User: The site on this target, the Cyclic-phosphate processing Receiver domain-containing protein from Bacillales, mixes greasy side chains with acidic and basic ones. How does a binder cover the first kind while accommodating the charges? The starting point is a 68-residue minibinder.

Target: MIHLYLDDYRRCPKGFKLARNADECLMALQLEEVDILSLDYDLGPSGVTGRDVVTQMINQGLFPREVYLHTSSMCGKKEMYELLYQHKPEYMILHNGPMPAKVAERIAEEYEGV

Starting binder: SRRIRRIAARLTPAISNLDFALLREAARAGREVGGEGGERLYDRLADEISRRATNMWFSALRALRALN

This is the structural model for those sequences.
């Protein structure tokens, strides 16, 4: 089981695997169990966004245990949240914002063994 | 495919174990240097170790995916 952070430019939190694009994110979701997934909307100049990843998660039934949205795009966050809320399984915890500092600190401590 | 997922399930903890071993040595180096300089050394080593371990992991997953 892993923690996954989808972003094309931000520093990845400790204890997370950085997926730099949609293909990496979806490949990880297809091949591994994901605990926490934190999504960005803007994924660089290709035009592919976090909404496209969410669409593929829904179409393929790829849902982690818990989702955060760390994008600065208000419209992108709203689109991703509404799509996930409408289609997510009951077990999946969905947040309409980024990981709180305490959650990120807990994961970093688990990774570092402290 | 089920076979590929089973292989990935073995590779992920194996790569994590290498990652943890390197992080433990980075922490030792940071403590040996001490102070703010030791903290900066640890942070740089930990960032590089994590980045390389993640790259290795995705490379392994791509190789497995290519078998299908």
């Amino acid at each position: 089981m892993i923690h996954l952070y989808l972003d094309d430019y931000r520093r990845c939190p400790k204890g997370f695997k950085l997926a730099r694009n949609a293909d990496e994110c979806l490949m990880a979701l297809q091949l591994e169990e994901v605990d926490i997934l934190s999504l960005d909307y803007d994924l660089g100049p290709s035009g592919v966004t976090g909404r496209d990843v969410v669409t593929q998660m829904i179409n393929q039934g790829l849902f982690p245990r818990e989702v955060y949205l760390h994008t600065s795009s208000m419209c992108g966050k709203k689109e991703m949240y509404e799509l996930l809320y409408q289609h997510k399984p009951e077990y999946m915890i969905l947040h309409n914002g980024p990981m709180p500092a305490k959650v990120a600190e807990r994961i970093a401590e688990e990774y570092e063994g402290v | 495919s089920r076979r590929i997922r089973r292989i990935a399930a073995r590779l992920t903890p194996a790569i994590s174990n290498l990652d943890f071993a390197l992080l433990r040595e980075a922490a030792r180096a940071g403590r040996e240097v001490g102070g703010e300089g030791g903290e900066r050394l640890y942070d740089r080593l930990a960032d590089e170790i994590s980045r390389r371990a993640t790259n290795m992991w995705f490379s392994a997953l791509r190789a497995l995916r290519a078998l299908n």

Model: Every structure and every effect on binding discussed here is computed, not measured. The starting binder uses two helices. The first touches the target's Leu31, Glu32 and Tyr111, and the second runs from target Arg11 and Lys14 past Lys17 to the helix bearing Asp23, Glu24 and Met27. Each design makes one swap in the reference, meaning the best design so far, and is compared with it.

User: Verdict on D47S?

Model: Strongly detrimental, by prediction. Asp47, on the binder's second helix, forms salt bridges with target Arg11 and Lys14. With serine, no reliable bound arrangement emerges, so there are no new contacts to show whether the missing charge is to blame. The starting binder remains the reference.

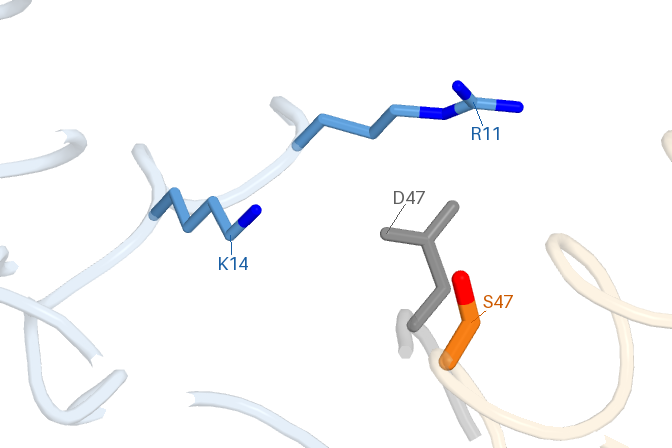
The D47S swap near target Arg11 and Lys14, with the old side chain in gray, the new one in orange and target residues in blue. Only one of the repeated predictions is pictured each time, with dashes for its possible hydrogen bonds; some don't hold up in repeat predictions, and the text doesn't count them.

User: Rate F20R as positive, negative, or null for affinity.

Model: Positive, the predictions say. Phe20, on the binder's first helix, rests against target Tyr111, and arginine does too, although binder Leu23 loses touch with that ring. Arginine can lay its flat charged end on an aromatic ring while staying partly in water, which may suit this spot. F20R is carried forward.

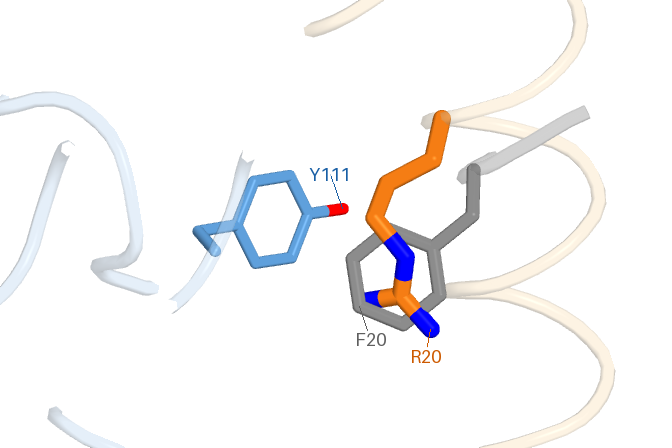
The F20R swap beside target Tyr111.

User: Tighter or looser binding after S16W?

Model: Looser, as modelled. Ser16, on the binder's first helix, only grazes target Lys17 and Tyr111, whereas tryptophan lies against Ile2 and Lys17. Elsewhere, binder Leu23, Asp43 and Phe58 gain contacts with target Tyr111, Lys14 and Ala28, respectively, but binder Arg20 leaves Tyr111. The bulky ring may shift the binder at a cost the new contacts do not repay.

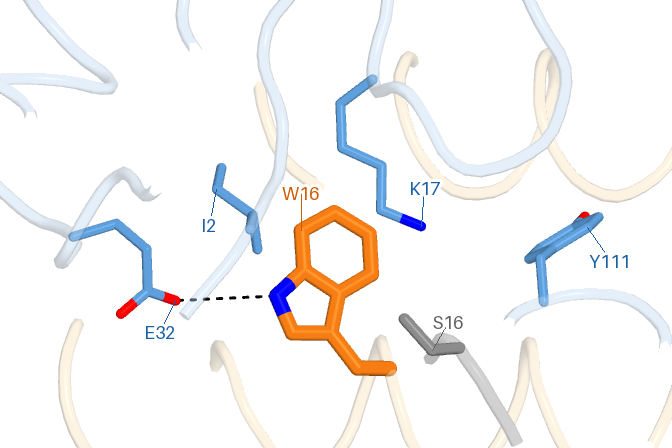
The S16W swap with target Ile2, Lys17, Glu32 and Tyr111.

User: Verdict on F58L?

Model: Beneficial, by a large predicted margin. Phe58, on the binder's second helix, contacts target Ala19, Glu24 and Met27, while leucine touches only Glu24. Meanwhile, binder Trp57 gains a hydrogen bond to target Glu32, and binder Leu61 reaches target Ala28 and Glu32. The smaller side chain plausibly lets its neighbours settle closer. The reference now carries F20R and F58L.

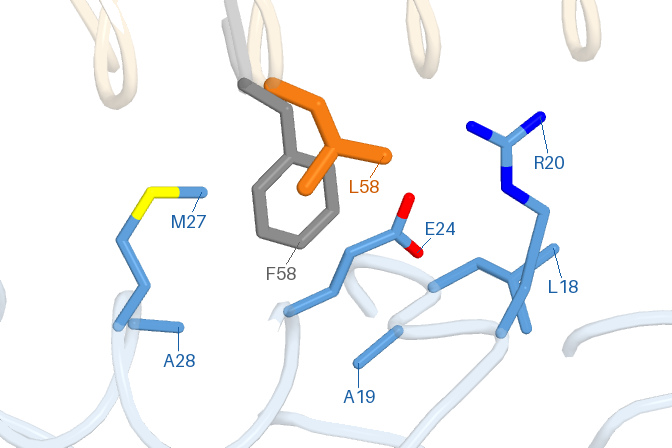
The F58L swap among target Leu18, Ala19, Arg20, Glu24, Met27 and Ala28.

User: Is L64V positive, negative, or null for affinity?

Model: Null is the expectation. At this position on the binder's second helix, neither leucine nor valine keeps a lasting contact with the target, which probably explains the indifference. The reference keeps leucine.

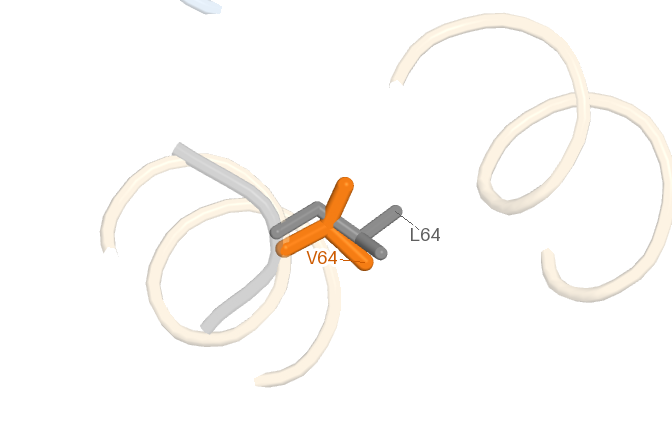
The L64V swap, with no target residue near enough to draw.

User: Tighter or looser after T12R?

Model: Much looser, by prediction. Thr12, on the binder's first helix, sits against target Glu32 and hydrogen-bonds to it. Arginine makes a salt bridge there instead and reaches target Ile2, but binder Ser16 stops resting on target Tyr111. A short polar side chain seems to fit better than a long one, even one of complementary charge.

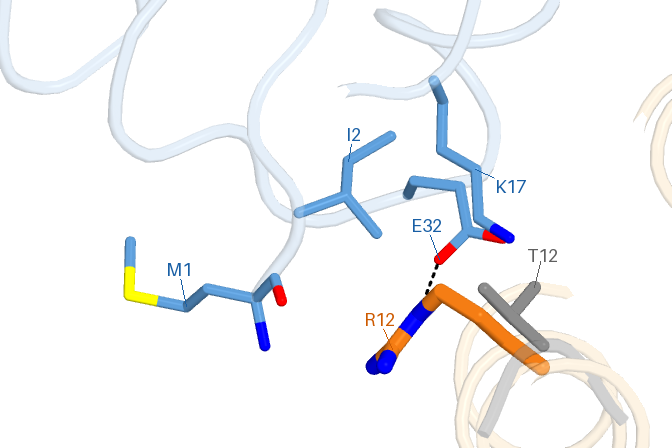
The T12R swap with target Met1, Ile2, Lys17 and Glu32.

User: Verdict on N55W?

Model: Neutral, as computed. Asn55, on the binder's second helix, hydrogen-bonds to the target's Arg20, and tryptophan finds no consistent partner. That bond may be worth little, as is common where water competes for polar groups. The swap is not kept.

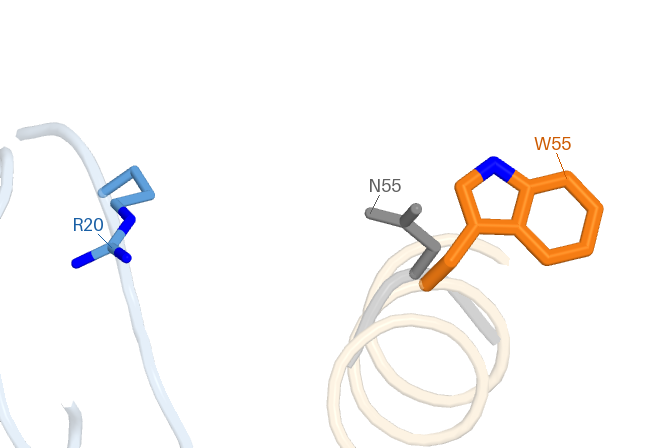
The N55W swap near the target's Arg20.

User: How does R62M rate: positive, negative, or null?

Model: Strongly negative for predicted affinity. Arg62, on the binder's second helix, forms a salt bridge with target Glu24 and lies on Met27, though it is near the like charge of target Arg20. Methionine retains only the Met27 contact. Binder Leu23 replaces Ser16 against target Tyr111, and binder Tyr42 gains a hydrogen bond to target Glu112. The salt bridge apparently outweighs those gains and any relief from repulsion.

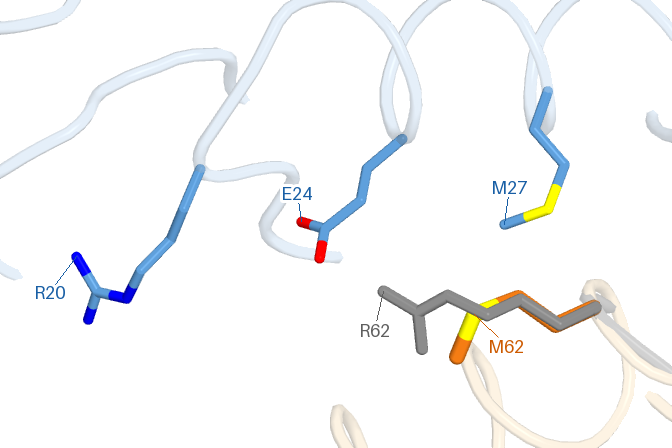
The R62M swap with target Arg20, Glu24 and Met27.

User: Does L61T make binding tighter or looser?

Model: Looser, in the predictions. Leu61, on the binder's second helix, nestles among target Met27, Ala28, Leu31 and Glu32. Threonine reaches only Met27 and Leu31. Being shorter and more polar, it probably covers this largely greasy patch less well.

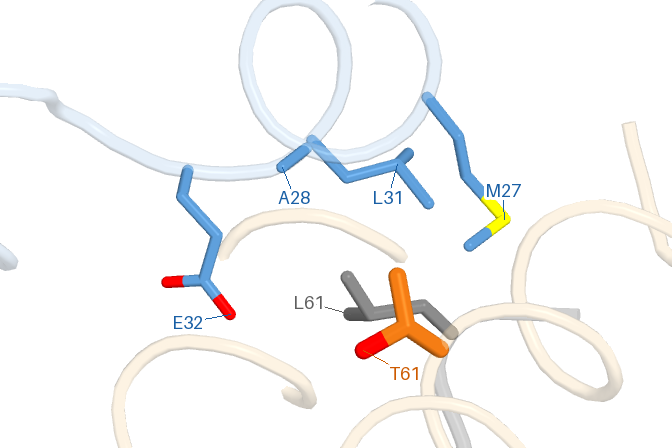
The L61T swap among target Met27, Ala28, Leu31 and Glu32.

User: What is the verdict on A8R?

Model: Neutral, by prediction. Ala8, on the binder's first helix, just brushes target Leu31 and Glu32. Arginine hydrogen-bonds to the Leu31 backbone and forms a salt bridge with Glu32, while binder Arg5 stops leaning on target Leu31. The gains and the loss may cancel, and the reference keeps alanine.

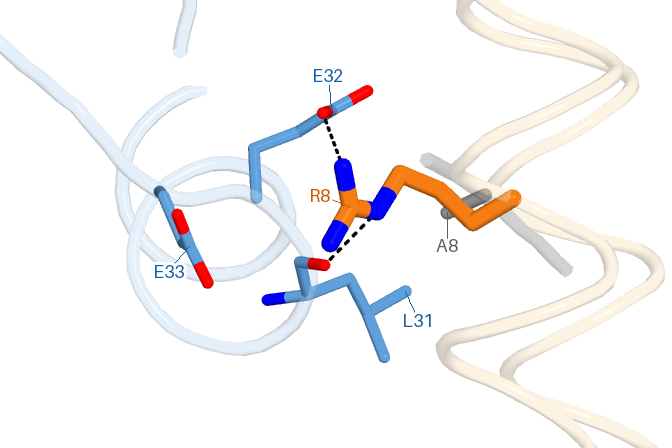
The A8R swap beside target Leu31, Glu32 and Glu33.

User: Rate D47Y as positive, negative, or null.

Model: Null, as modelled. In the current reference, binder Asp47 pairs with target Arg11, and tyrosine gives up that salt bridge without a stable replacement. The bridge therefore looks dispensable here. Serine's poor result comes from a different reference, and the contacts do not explain the contrast. Aspartate stays.

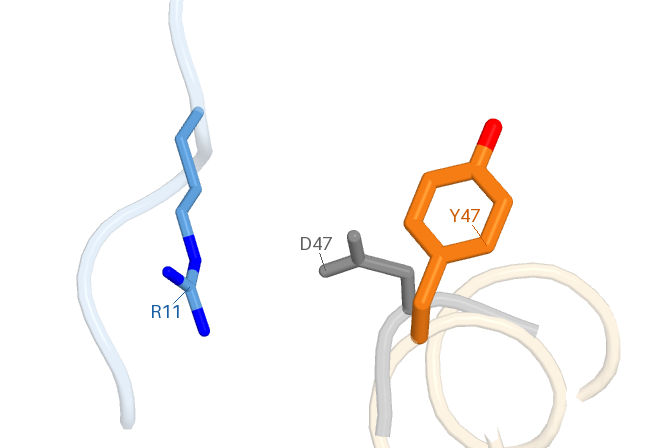
The D47Y swap near target Arg11.

User: Tighter or looser binding after L58Y?

Model: Far looser is the prediction. Binder Leu58 touches target Glu24 alone, while tyrosine adds Leu18 and Met27 and hydrogen-bonds to the Leu18 backbone. However, binder Trp57 trades its hydrogen bond to target Glu32 for simple contact, and binder Leu61 and Ser16 no longer rest on target Ala28 and Tyr111, respectively. As with phenylalanine, a ring here seems to make its own contacts at its neighbours' expense.

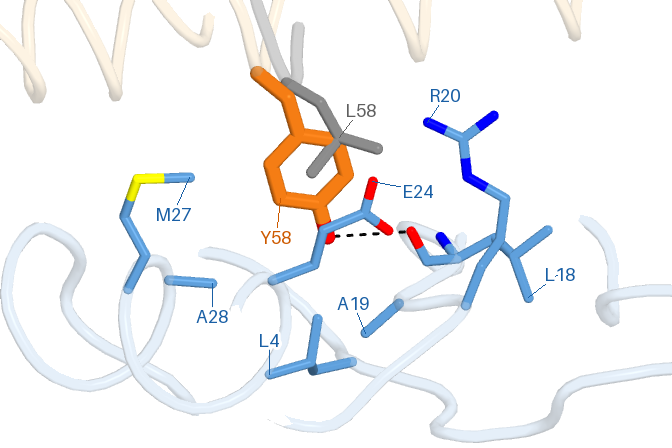
The L58Y swap among target Leu4, Leu18, Ala19, Arg20, Glu24, Met27 and Ala28.

User: Verdict on R62L?

Model: Highly detrimental, as computed. Leucine cannot reproduce the salt bridge from binder Arg62 to target Glu24, and this design has no dependable placement on the target. That fits the methionine result, though the cause remains an inference.

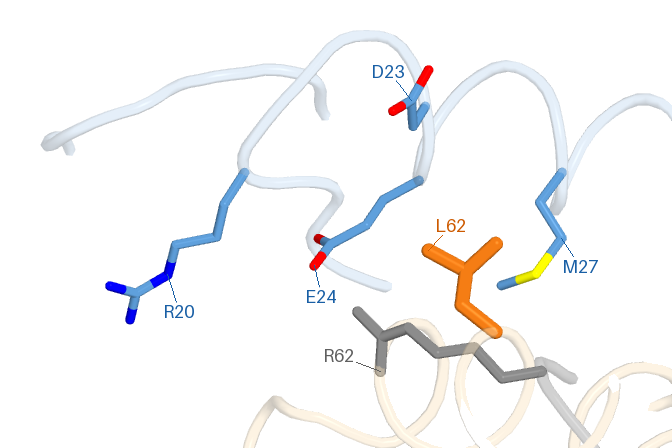
The R62L swap with target Arg20, Asp23, Glu24 and Met27.

User: Positive, negative, or null for R65L?

Model: Negative, with a large expected loss. Arg65, on the binder's second helix, forms a salt bridge with target Asp23 and lies against Met27. Leucine keeps Met27 and adds target Leu31, but the bridge goes, and binder Ser16 no longer sits against target Tyr111. Extra greasy contact appears a poor substitute for pairing with the acid.

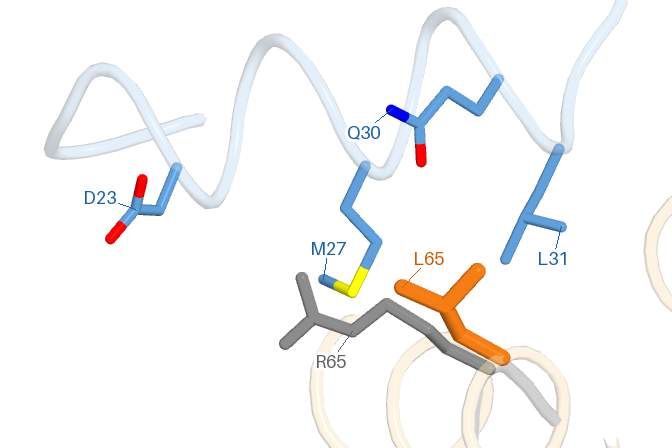
The R65L swap with target Asp23, Met27, Gln30 and Leu31.

User: Tighter or looser after R20L?

Model: Much looser, the predictions say. Binder Arg20 rests on target Tyr111, whereas the leucine design cannot be positioned with any certainty. Phenylalanine and arginine both offer that ring a flat group, so branched leucine may have the wrong shape.

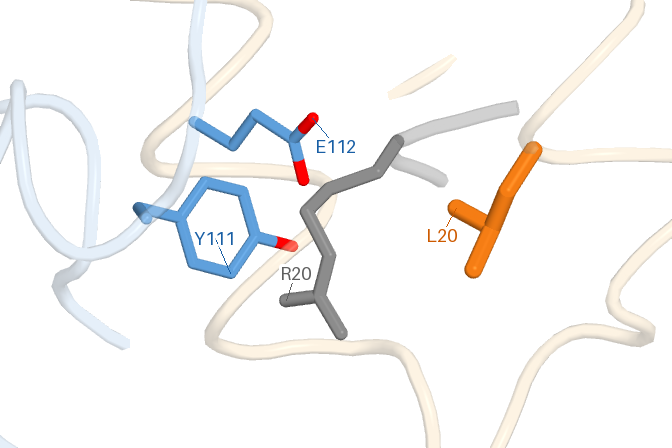
The R20L swap, laid onto the reference's pose, with target Tyr111 and Glu112.

User: And the verdict on R62V?

Model: Strongly detrimental, by prediction. Binder Arg62 engages target Glu24 and Met27, while valine yields no trustworthy complex to inspect. Like methionine and leucine, it has no charge to offer Glu24, the likeliest shared cause. Valine is also a weaker helix former.

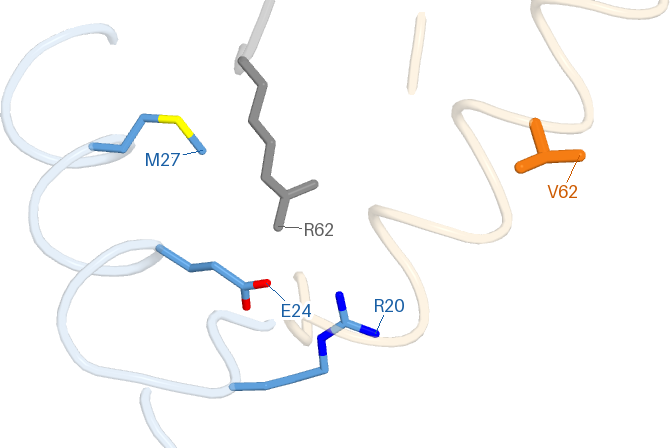
The R62V swap, laid onto the reference's pose, with target Arg20, Glu24 and Met27.

User: Rate L61H as positive, negative, or null for affinity.

Model: Negative, as modelled. Histidine keeps binder Leu61's contacts with target Met27, Leu31 and Glu32 but loses Ala28. It hydrogen-bonds to Glu32, while binder Trp57 loses its own bond to that acid and binder Thr12 stops pressing against it. The polar ring may compete for Glu32 while fitting the greasy patch less well.

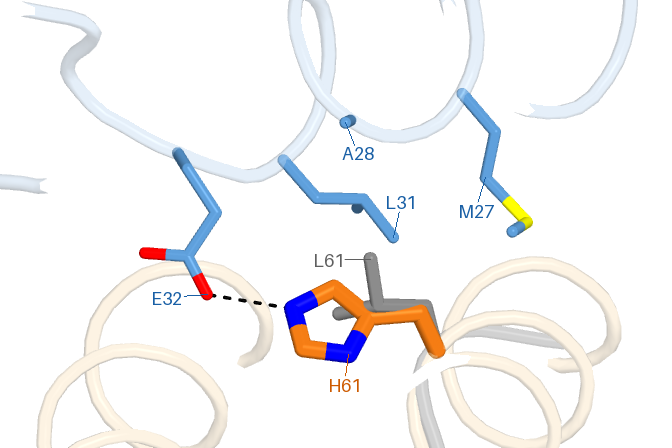
The L61H swap among target Met27, Ala28, Leu31 and Glu32.

User: Which design ranks best overall?

Model: The one carrying F20R and F58L, which is predicted to bind far better than the starting binder.

Its sequence: SRRIRRIAARLTPAISNLDRALLREAARAGREVGGEGGERLYDRLADEISRRATNMWLSALRALRALN

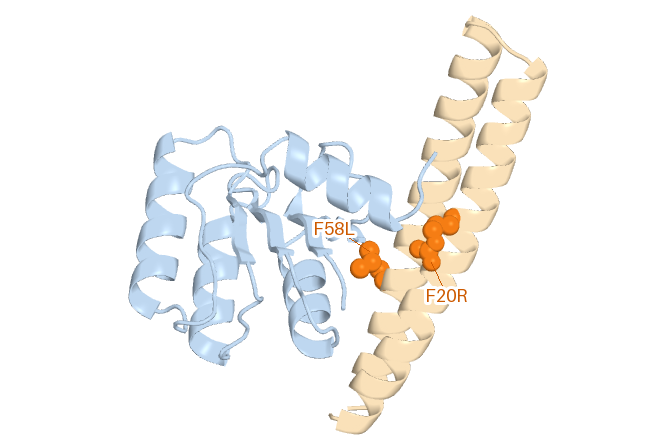
The whole final complex, with the target in pale blue, the binder in pale orange and the side chains changed by F20R and F58L as orange spheres.

User: What does this target want from a binder?

Model: The predictions favor a snug nonpolar centre with charged partners beside it. On the binder's second helix, Trp57 covers target Ile2, Lys17 and Ala28 and hydrogen-bonds to Glu32, although no swap tests it. Leucine is preferred at binder position 61, on the patch around target Met27 and Leu31, and at 58, where it seems to leave its neighbours room. Binder Arg62 and Arg65 pair with target Glu24 and Asp23, respectively, while both lie on Met27.

On the first helix, the predictions favor small polar side chains, Thr12 and Ser16, facing target Glu32, Lys17 and Tyr111, and arginine at binder position 20 against Tyr111. Binder positions 8, 55 and 64 tolerate the swaps tried, while 47 gives mixed evidence.

They disfavor bulk at binder positions 12 and 16, leucine at 20, aromatic rings at 58, polar side chains at 61, and greasy replacements for the arginines at 62 and 65. A side chain that gains contacts of its own can still lower predicted affinity when other binder residues lose theirs.